Scientist: The target is a KTSC domain-containing protein from Thiopseudomonas alkaliphila, or possibly one domain of it: MSAIKWRPVRGAHNVFETDRGYIVAKVNVAEKYVYTVTAPGAKESFAYLGSREEVVKVIEEHMKGEAE

The starting nanobody is: QVQLVESGGGLVQAGGSLRLACIASGRISSDGSMAWFRQAPGKEREFVAAIIFIIGATYYGESVKGRFTISRDNAKNTVYLQMNRLKPEDTAVYFCAATQGLATFYRRPERYDFWGQGTQVTVSS

This is the structural model for those sequences.
């Protein structure tokens, strides 16, 4: 699988759209960074993660589940 | 090590309300999560509700959305499930579940490390 690329969402601070259509928000809560991940077309996040590496892993896992 | 104990189950008539509590003994990290699942006889466990501690986000199974509310008492290491407008199909054993750290796929029971023994909820017609 090629590397997942992130692009900033226009007009939004700390929100990114991946090249696979996932929305990733990076928020600072209780002095920690938390990444929220929302699948393409979904209205709620399915995962909350502490690192960019974990975000990539969970997106890959989610895409694999969708293909089945 | 975390132990979870559910309470508040019982018998109620349709249209009634119950409030379940799940008390955690031991520490759940501030970025942990807790959830409620339920299991009716002959069925697989069904996701009911989850709360993601660090964000305060709450999520609900489709069959309970608008009727059930999950909440957390920040001071008491306790999570509640307020169940309103109960229906006979809500009859099940309700399980509390928890995991340390940030939640992934929080609707999936295998993502939770700690489980209570369950409390029976029976809704009569």
């Amino acid at each position: 699988m090629s590397a997942i690329k992130w692009r900033p969402v226009r007009g939004a601070h700390n929100v990114f759209e991946t090249d696979r259509g996932y929305i990733v928000a990076k928020v600072n809560v209780a002095e920690k960074y938390v990444y929220t991940v929302t699948a393409p077309g979904a209205k709620e996040s399915f995962a909350y993660l502490g690192s960019r590496e974990e975000v990539v892993k969970v997106i890959e896992e989610h895409m694999k589940g969708e293909a089945e | 090590q975390v132990q979870l104990v559910e309470s508040g189950g019982g018998l109620v008539q349709a249209g009634g309300s119950l409030r379940l509590a799940c008390i955690a003994s031991g520490r759940i990290s501030s970025d942990g999560s807790m959830a409620w699942f339920r299991q009716a006889p002959g069925k697989e466990r069904e996701f009911v509700a989850a709360i993601i501690f660090i964000i305060g986000a709450t999520y609900y199974g489709e069959s309970v959305k608008g009727r059930f509310t999950i909440s957390r008492d920040n001071a008491k290491n306790t999570v509640y499930l307020q169940m309103n407008r109960l229906k006979p199909e809500d009859t099940a054993v309700y399980f509390c579940a928890a995991t340390q750290g940030l939640a992934t796929f929080y609707r999936r029971p295998e993502r939770y490390d700690f489980w209570g023994q369950g409390t029976q909820v029976t809704v009569s017609s």

How does it sit?

Colleague: Its CDR3 runs along the target strand from F46 to L49, making backbone hydrogen bonds, while binder F105, R108 and R111 reach a neighbouring helix. CDR2 lies against target V29 and Y48, and CDR1 pairs with target K32. Numbering is sequential along each chain, not an antibody scheme. All structures and binding outcomes here are computed, with no measured affinities behind them.

Scientist: The first round is A103V in CDR3, where the alanine's backbone hydrogen-bonds to target Y48. What happens?

Colleague: Predicted binding is about the same, so the start remains the incumbent, the design to beat. Valine keeps that bond, which needs no particular side chain. Framework K65 gains a salt bridge to target E44, without evident benefit.

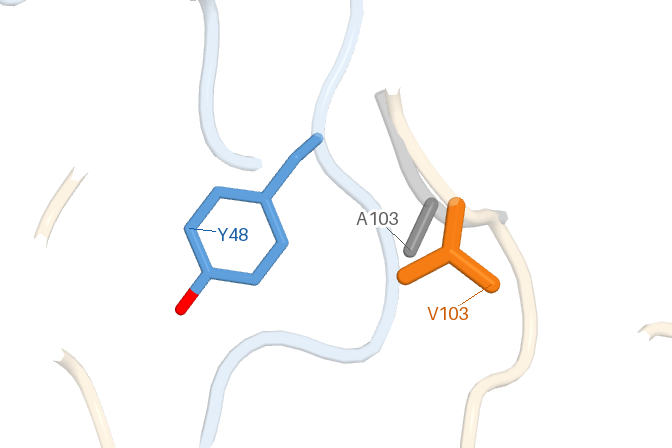
A103V beside target Y48, with the old side chain gray, the new one orange and the target blue. Here and below, any dashes link polar atoms that lie close in one sampled model; a bond that most other predictions lack is treated as absent in the text.

Scientist: What about Y106S? This CDR3 tyrosine rests on target S45 and F46, and hydrogen-bonds to E44 and the S45 backbone.

Colleague: That is a poorer predicted binder. Its placement is too uncertain to read contacts from, but serine is probably too small to cover the same surface.

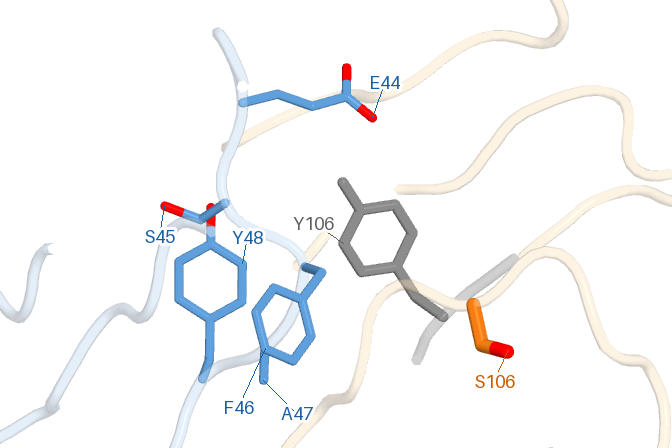
Y106S laid onto the earlier design's pose, near target E44 to Y48.

Scientist: And Y106H, replacing that same tyrosine on S45 and F46?

Colleague: It comes out level in the predictions, and the incumbent stays. Histidine lies against target F46 without the hydrogen bonds, suggesting that the packing matters more than they do.

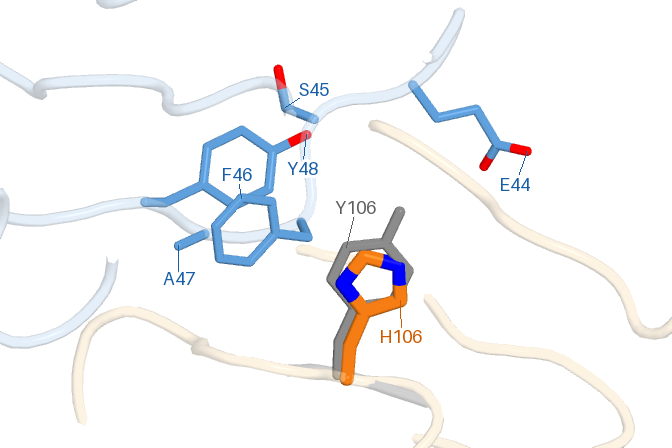
Y106H with target residues E44 to Y48.

Scientist: In CDR2, Y59 touches target E44 and Y48 and hydrogen-bonds to Y48. How does Y59H fare?

Colleague: It is a far better predicted binder and becomes the incumbent. Histidine touches both residues and hydrogen-bonds to each. Binder A57 also settles against Y48, and K65 pairs with E44. The smaller ring, with its polar nitrogens, may fit more neatly between the carboxylate and the tyrosine.

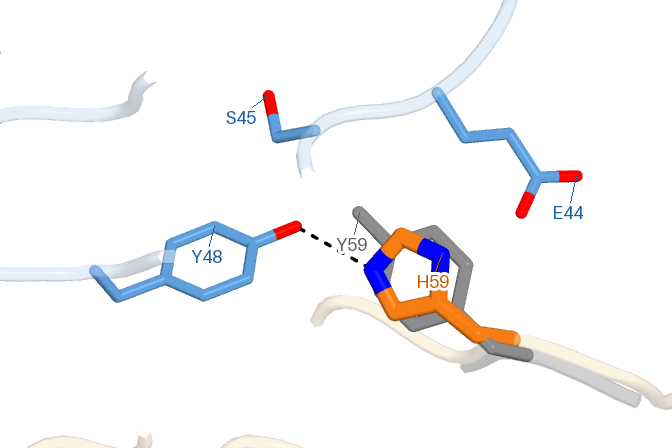
Y59H with target E44, S45 and Y48.

Scientist: Next is I55F. In the incumbent, this CDR2 isoleucine meets target V27 and Y48.

Colleague: The result is a poorer predicted binder. Phenylalanine keeps those contacts and spreads onto target V29, V34 and T36, but binder A57 leaves Y48. The ring may shift the loop, so touching more surface need not help.

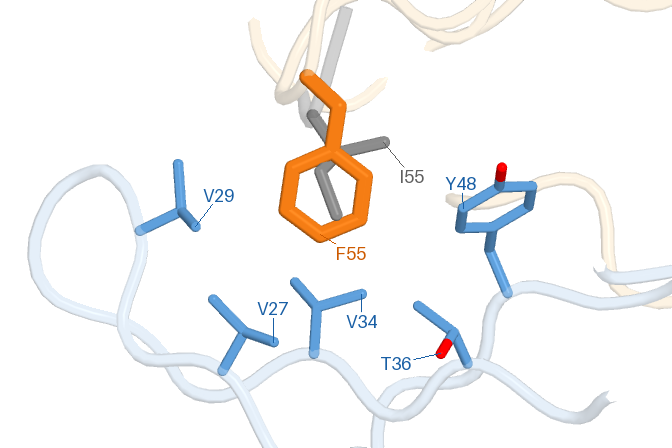
I55F with target V27, V29, V34, T36 and Y48.

Scientist: What does A103S do, given the alanine's backbone bond to target Y48?

Colleague: It makes a better predicted binder and is carried forward. Serine only grazes target Y48, L49 and E54, but its neighbours rearrange. Binder T104 takes over the backbone bond to Y48 while leaving L49 and V58, and L102 trades its Y48 contact for packing and a backbone bond at G50. The gain plausibly comes from this new alignment along the strand.

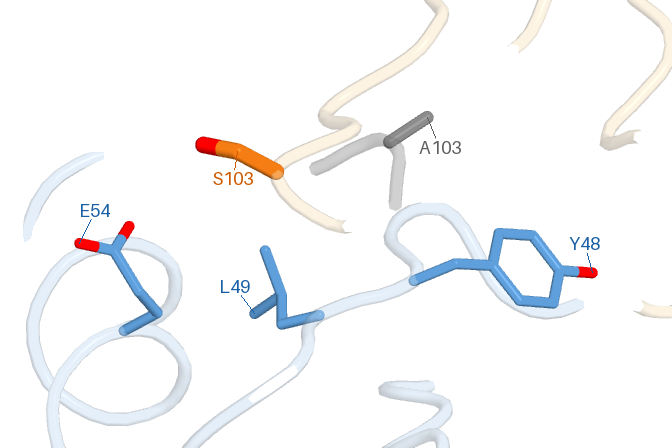
A103S near target Y48, L49 and E54, with the old binder laid onto the new pose.

Scientist: Then comes T104I, at the residue now bonded to the backbone of target Y48.

Colleague: Again we get a better predicted binder, and a new incumbent. Isoleucine keeps the bond and adds packing on Y48, where a nonpolar side chain probably suits the ring. Binder F105 moves from target H62 toward A47 and L49, L102 leaves L49, and R111 loses its salt bridge to E61.

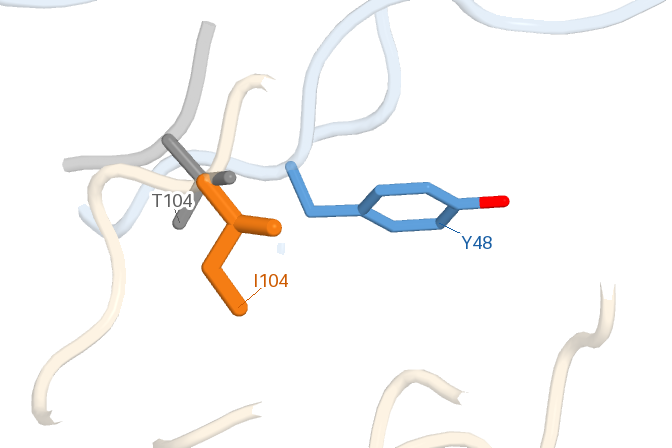
T104I beside target Y48.

Scientist: L102 sits against target V34 and G50, with a backbone bond to G50. What about L102G?

Colleague: Glycine gives a poorer predicted binder. The bond survives, but the leucine's packing goes, as does that of binder D31 on K32 and I104 on Y48. Leucine likely fills a nonpolar space and steadies the loop.

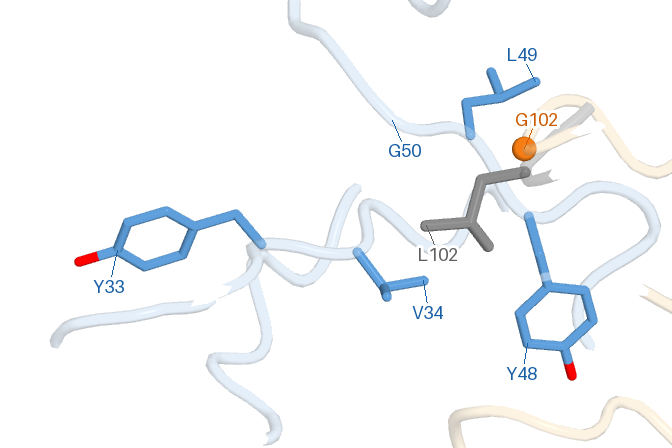
L102G with target Y33, V34 and Y48 to G50.

Scientist: The next round is Y106R. The tyrosine currently covers target S45, F46 and Y48, and bonds to the S45 backbone.

Colleague: This is a far poorer predicted binder. Arginine touches target E68 instead, binder L102 leaves G50, and the Y48 backbone bond returns to position 103. A long, charged side chain seems a poor substitute on this aromatic patch.

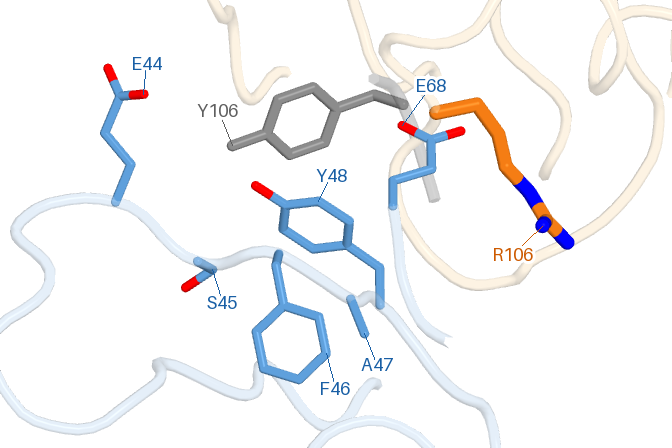
Y106R with target E44 to Y48 and E68.

Scientist: And the opposite charge, Y106E, in place of those same tyrosine contacts?

Colleague: It too is a far poorer predicted binder. Glutamate finds no lasting partner, and the loop slips similarly. With both charges faring badly, lost packing is the likelier common cause.

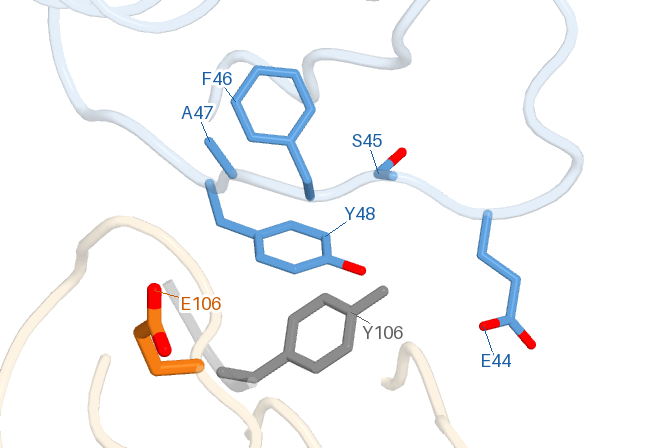
Y106E with target residues E44 to Y48.

Scientist: Y106G removes the side chain from S45, F46 and Y48 altogether. What then?

Colleague: The design becomes a far poorer predicted binder. Glycine makes no stable contact, and binder L102 again leaves target G50. Packing at 106 appears to help hold the rest of CDR3 in line.

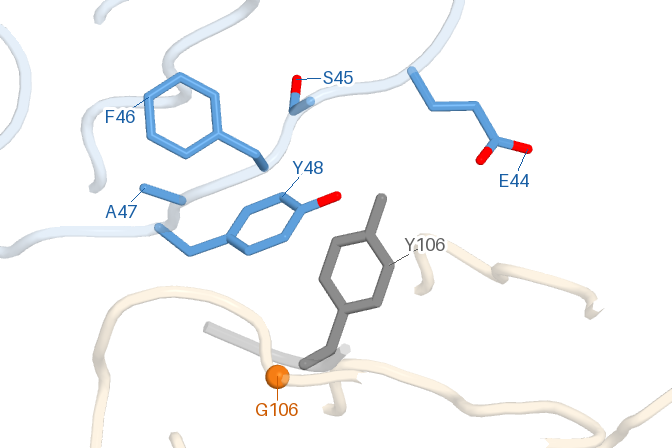
Y106G with target residues E44 to Y48.

Scientist: Back in CDR2, I52 leans on target Y48. How does I52P do?

Colleague: Proline makes it a far poorer predicted binder. It still touches Y48, but binder A57 no longer does, and L102 loses its bond to G50, although R111 regains E61. Proline's constrained backbone and missing amide hydrogen may distort the base of CDR2.

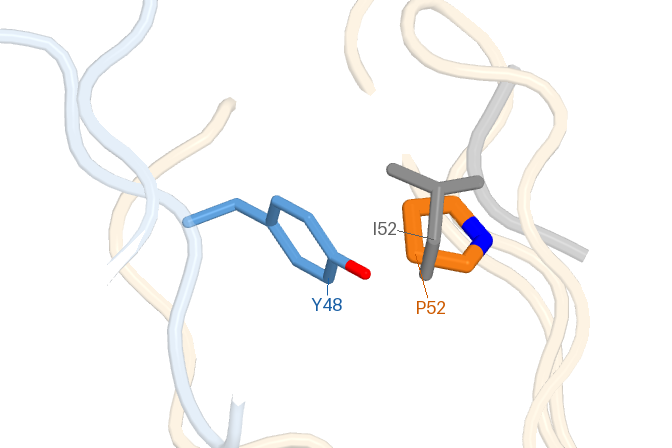
I52P beside target Y48.

Scientist: Nearby, I54 nestles against target V29, K32 and V34. What about I54W?

Colleague: That yields a far poorer predicted binder. Tryptophan keeps the valines but loses K32, and CDR3 rearranges, with binder L102 moving from G50 to K32. The large ring is probably too bulky for this spot.

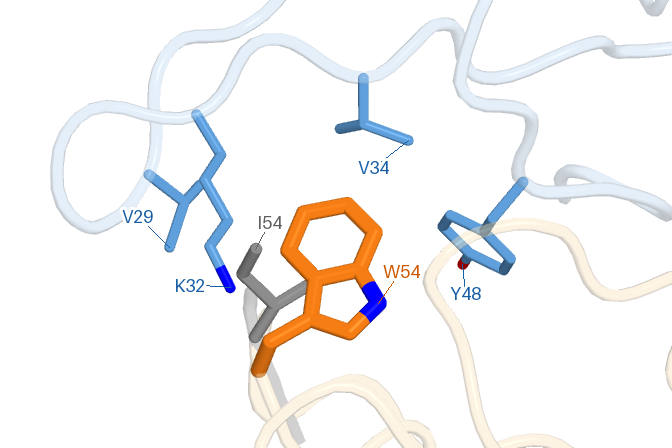
I54W with target V29, K32, V34 and Y48.

Scientist: D31Y changes the CDR1 aspartate that touches target K32 and forms a salt bridge with it.

Colleague: The variant is a far poorer predicted binder. Tyrosine touches the lysine but cannot pair with its charge, and the backbone bonds from binder L102 to G50 and I104 to Y48 disappear. The salt bridge may anchor this edge of the interface.

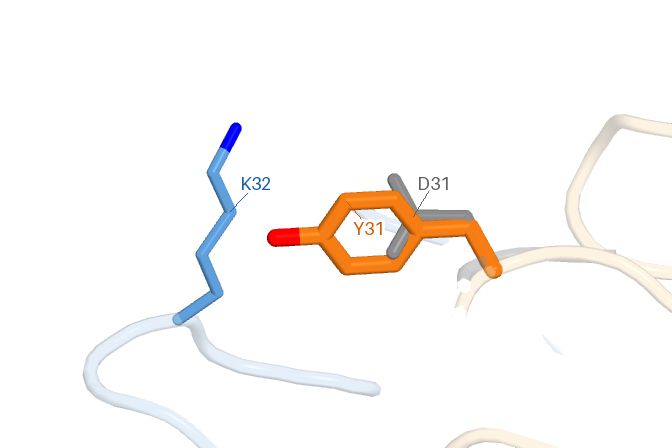
D31Y beside target K32.

Scientist: I104 both packs against target Y48 and bonds to its backbone. What does I104F bring?

Colleague: A poorer predicted binder. Phenylalanine lies on target A47, L49 and V58 instead, the Y48 bond reverts to binder S103, and L102 leaves G50. The ring seems to pull the loop back toward its earlier alignment.

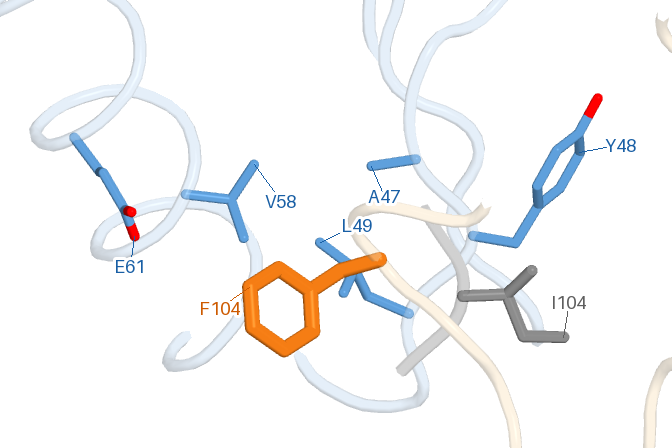
I104F with target A47 to L49, V58 and E61.

Scientist: Now R111Y, at a CDR3 arginine that has no consistent target contact in the incumbent.

Colleague: It is a better predicted binder and takes over as incumbent. Tyrosine hydrogen-bonds to target E61, binder F105 returns from A47 and L49 to H62, and Y106 gains a backbone bond with F46. The stiffer side chain may hold its polar tip at the helix more reliably than arginine.

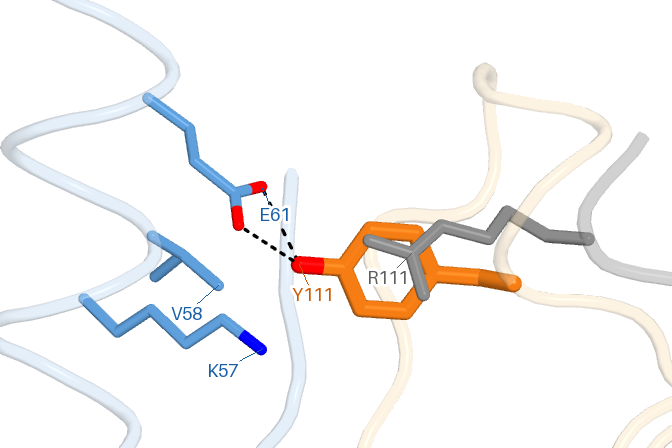
R111Y with target K57, V58 and E61.

Scientist: And Y106I? The tyrosine covers target S45, F46 and Y48, and bonds to the backbones of S45 and F46.

Colleague: It is neither a better nor a poorer predicted binder, so tyrosine stays. Isoleucine keeps the F46 bond and packs on F46 and Y48. Binder Y111 gains packing on the helix, while D31, A57 and H59 lose some. Apparently uncharged bulk can serve here without a ring.

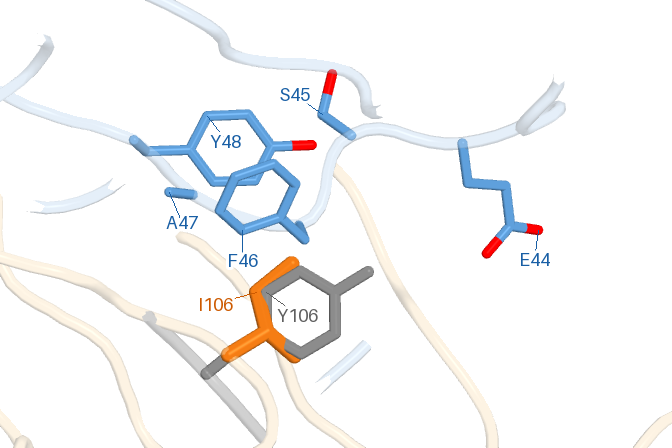
Y106I with target residues E44 to Y48.

Scientist: What about A57I, where the CDR2 alanine touches target Y48?

Colleague: Predicted binding hardly moves, and the incumbent stands. Isoleucine also touches Y48, while binder R107 loses its salt bridge to E44. The added bulk seems to find nothing more to grip.

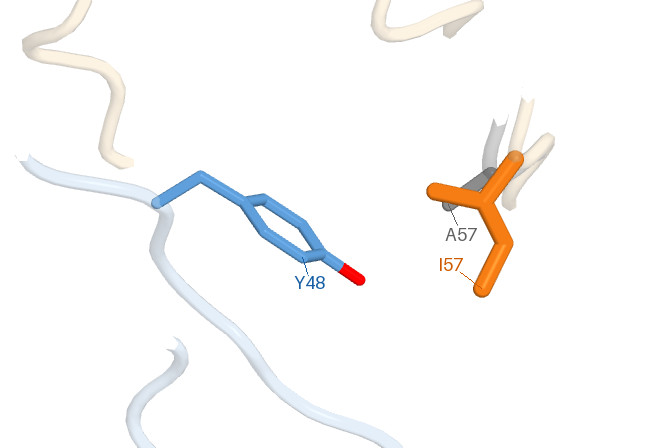
A57I beside target Y48.

Scientist: Which design is best overall?

Colleague: The one carrying Y59H, A103S, T104I and R111Y. It is a far better predicted binder than the start, with a confidently modelled interface in which S103 hydrogen-bonds to target E54.

Its sequence is: QVQLVESGGGLVQAGGSLRLACIASGRISSDGSMAWFRQAPGKEREFVAAIIFIIGATHYGESVKGRFTISRDNAKNTVYLQMNRLKPEDTAVYFCAATQGLSIFYRRPEYYDFWGQGTQVTVSS

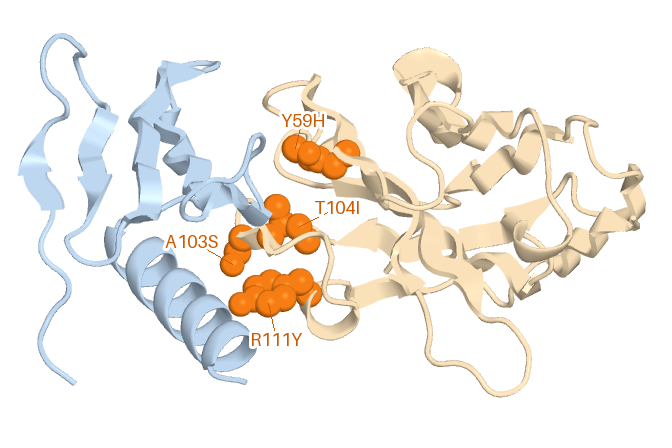
The final complex, with the target pale blue, the binder pale orange and the changed side chains as orange spheres.

Scientist: So what does this target want from a binder?

Colleague: The predictions favor a CDR3 whose backbone pairs with target F46, Y48 and G50. On the binder, that goes with leucine at 102, serine at 103, isoleucine at 104 and a sizeable uncharged residue at 106, where tyrosine, histidine or isoleucine can cover F46. Target Y48 is the hub, also met by binder I52, I55, A57 and H59, while I54 covers V29 and V34.

Around that core, they favor matched polar partners: binder D31 for target K32, histidine at 59 for E44 and Y48, and tyrosine at 111 for E61. Binder F105 also rests on the helix, and K65 and R107 pair with E44, though no edit tests those directly.

They disfavor large rings at binder positions 54, 55 and 104, proline at 52, glycine at 102, tyrosine in place of the charge at 31, and tiny or charged residues at 106.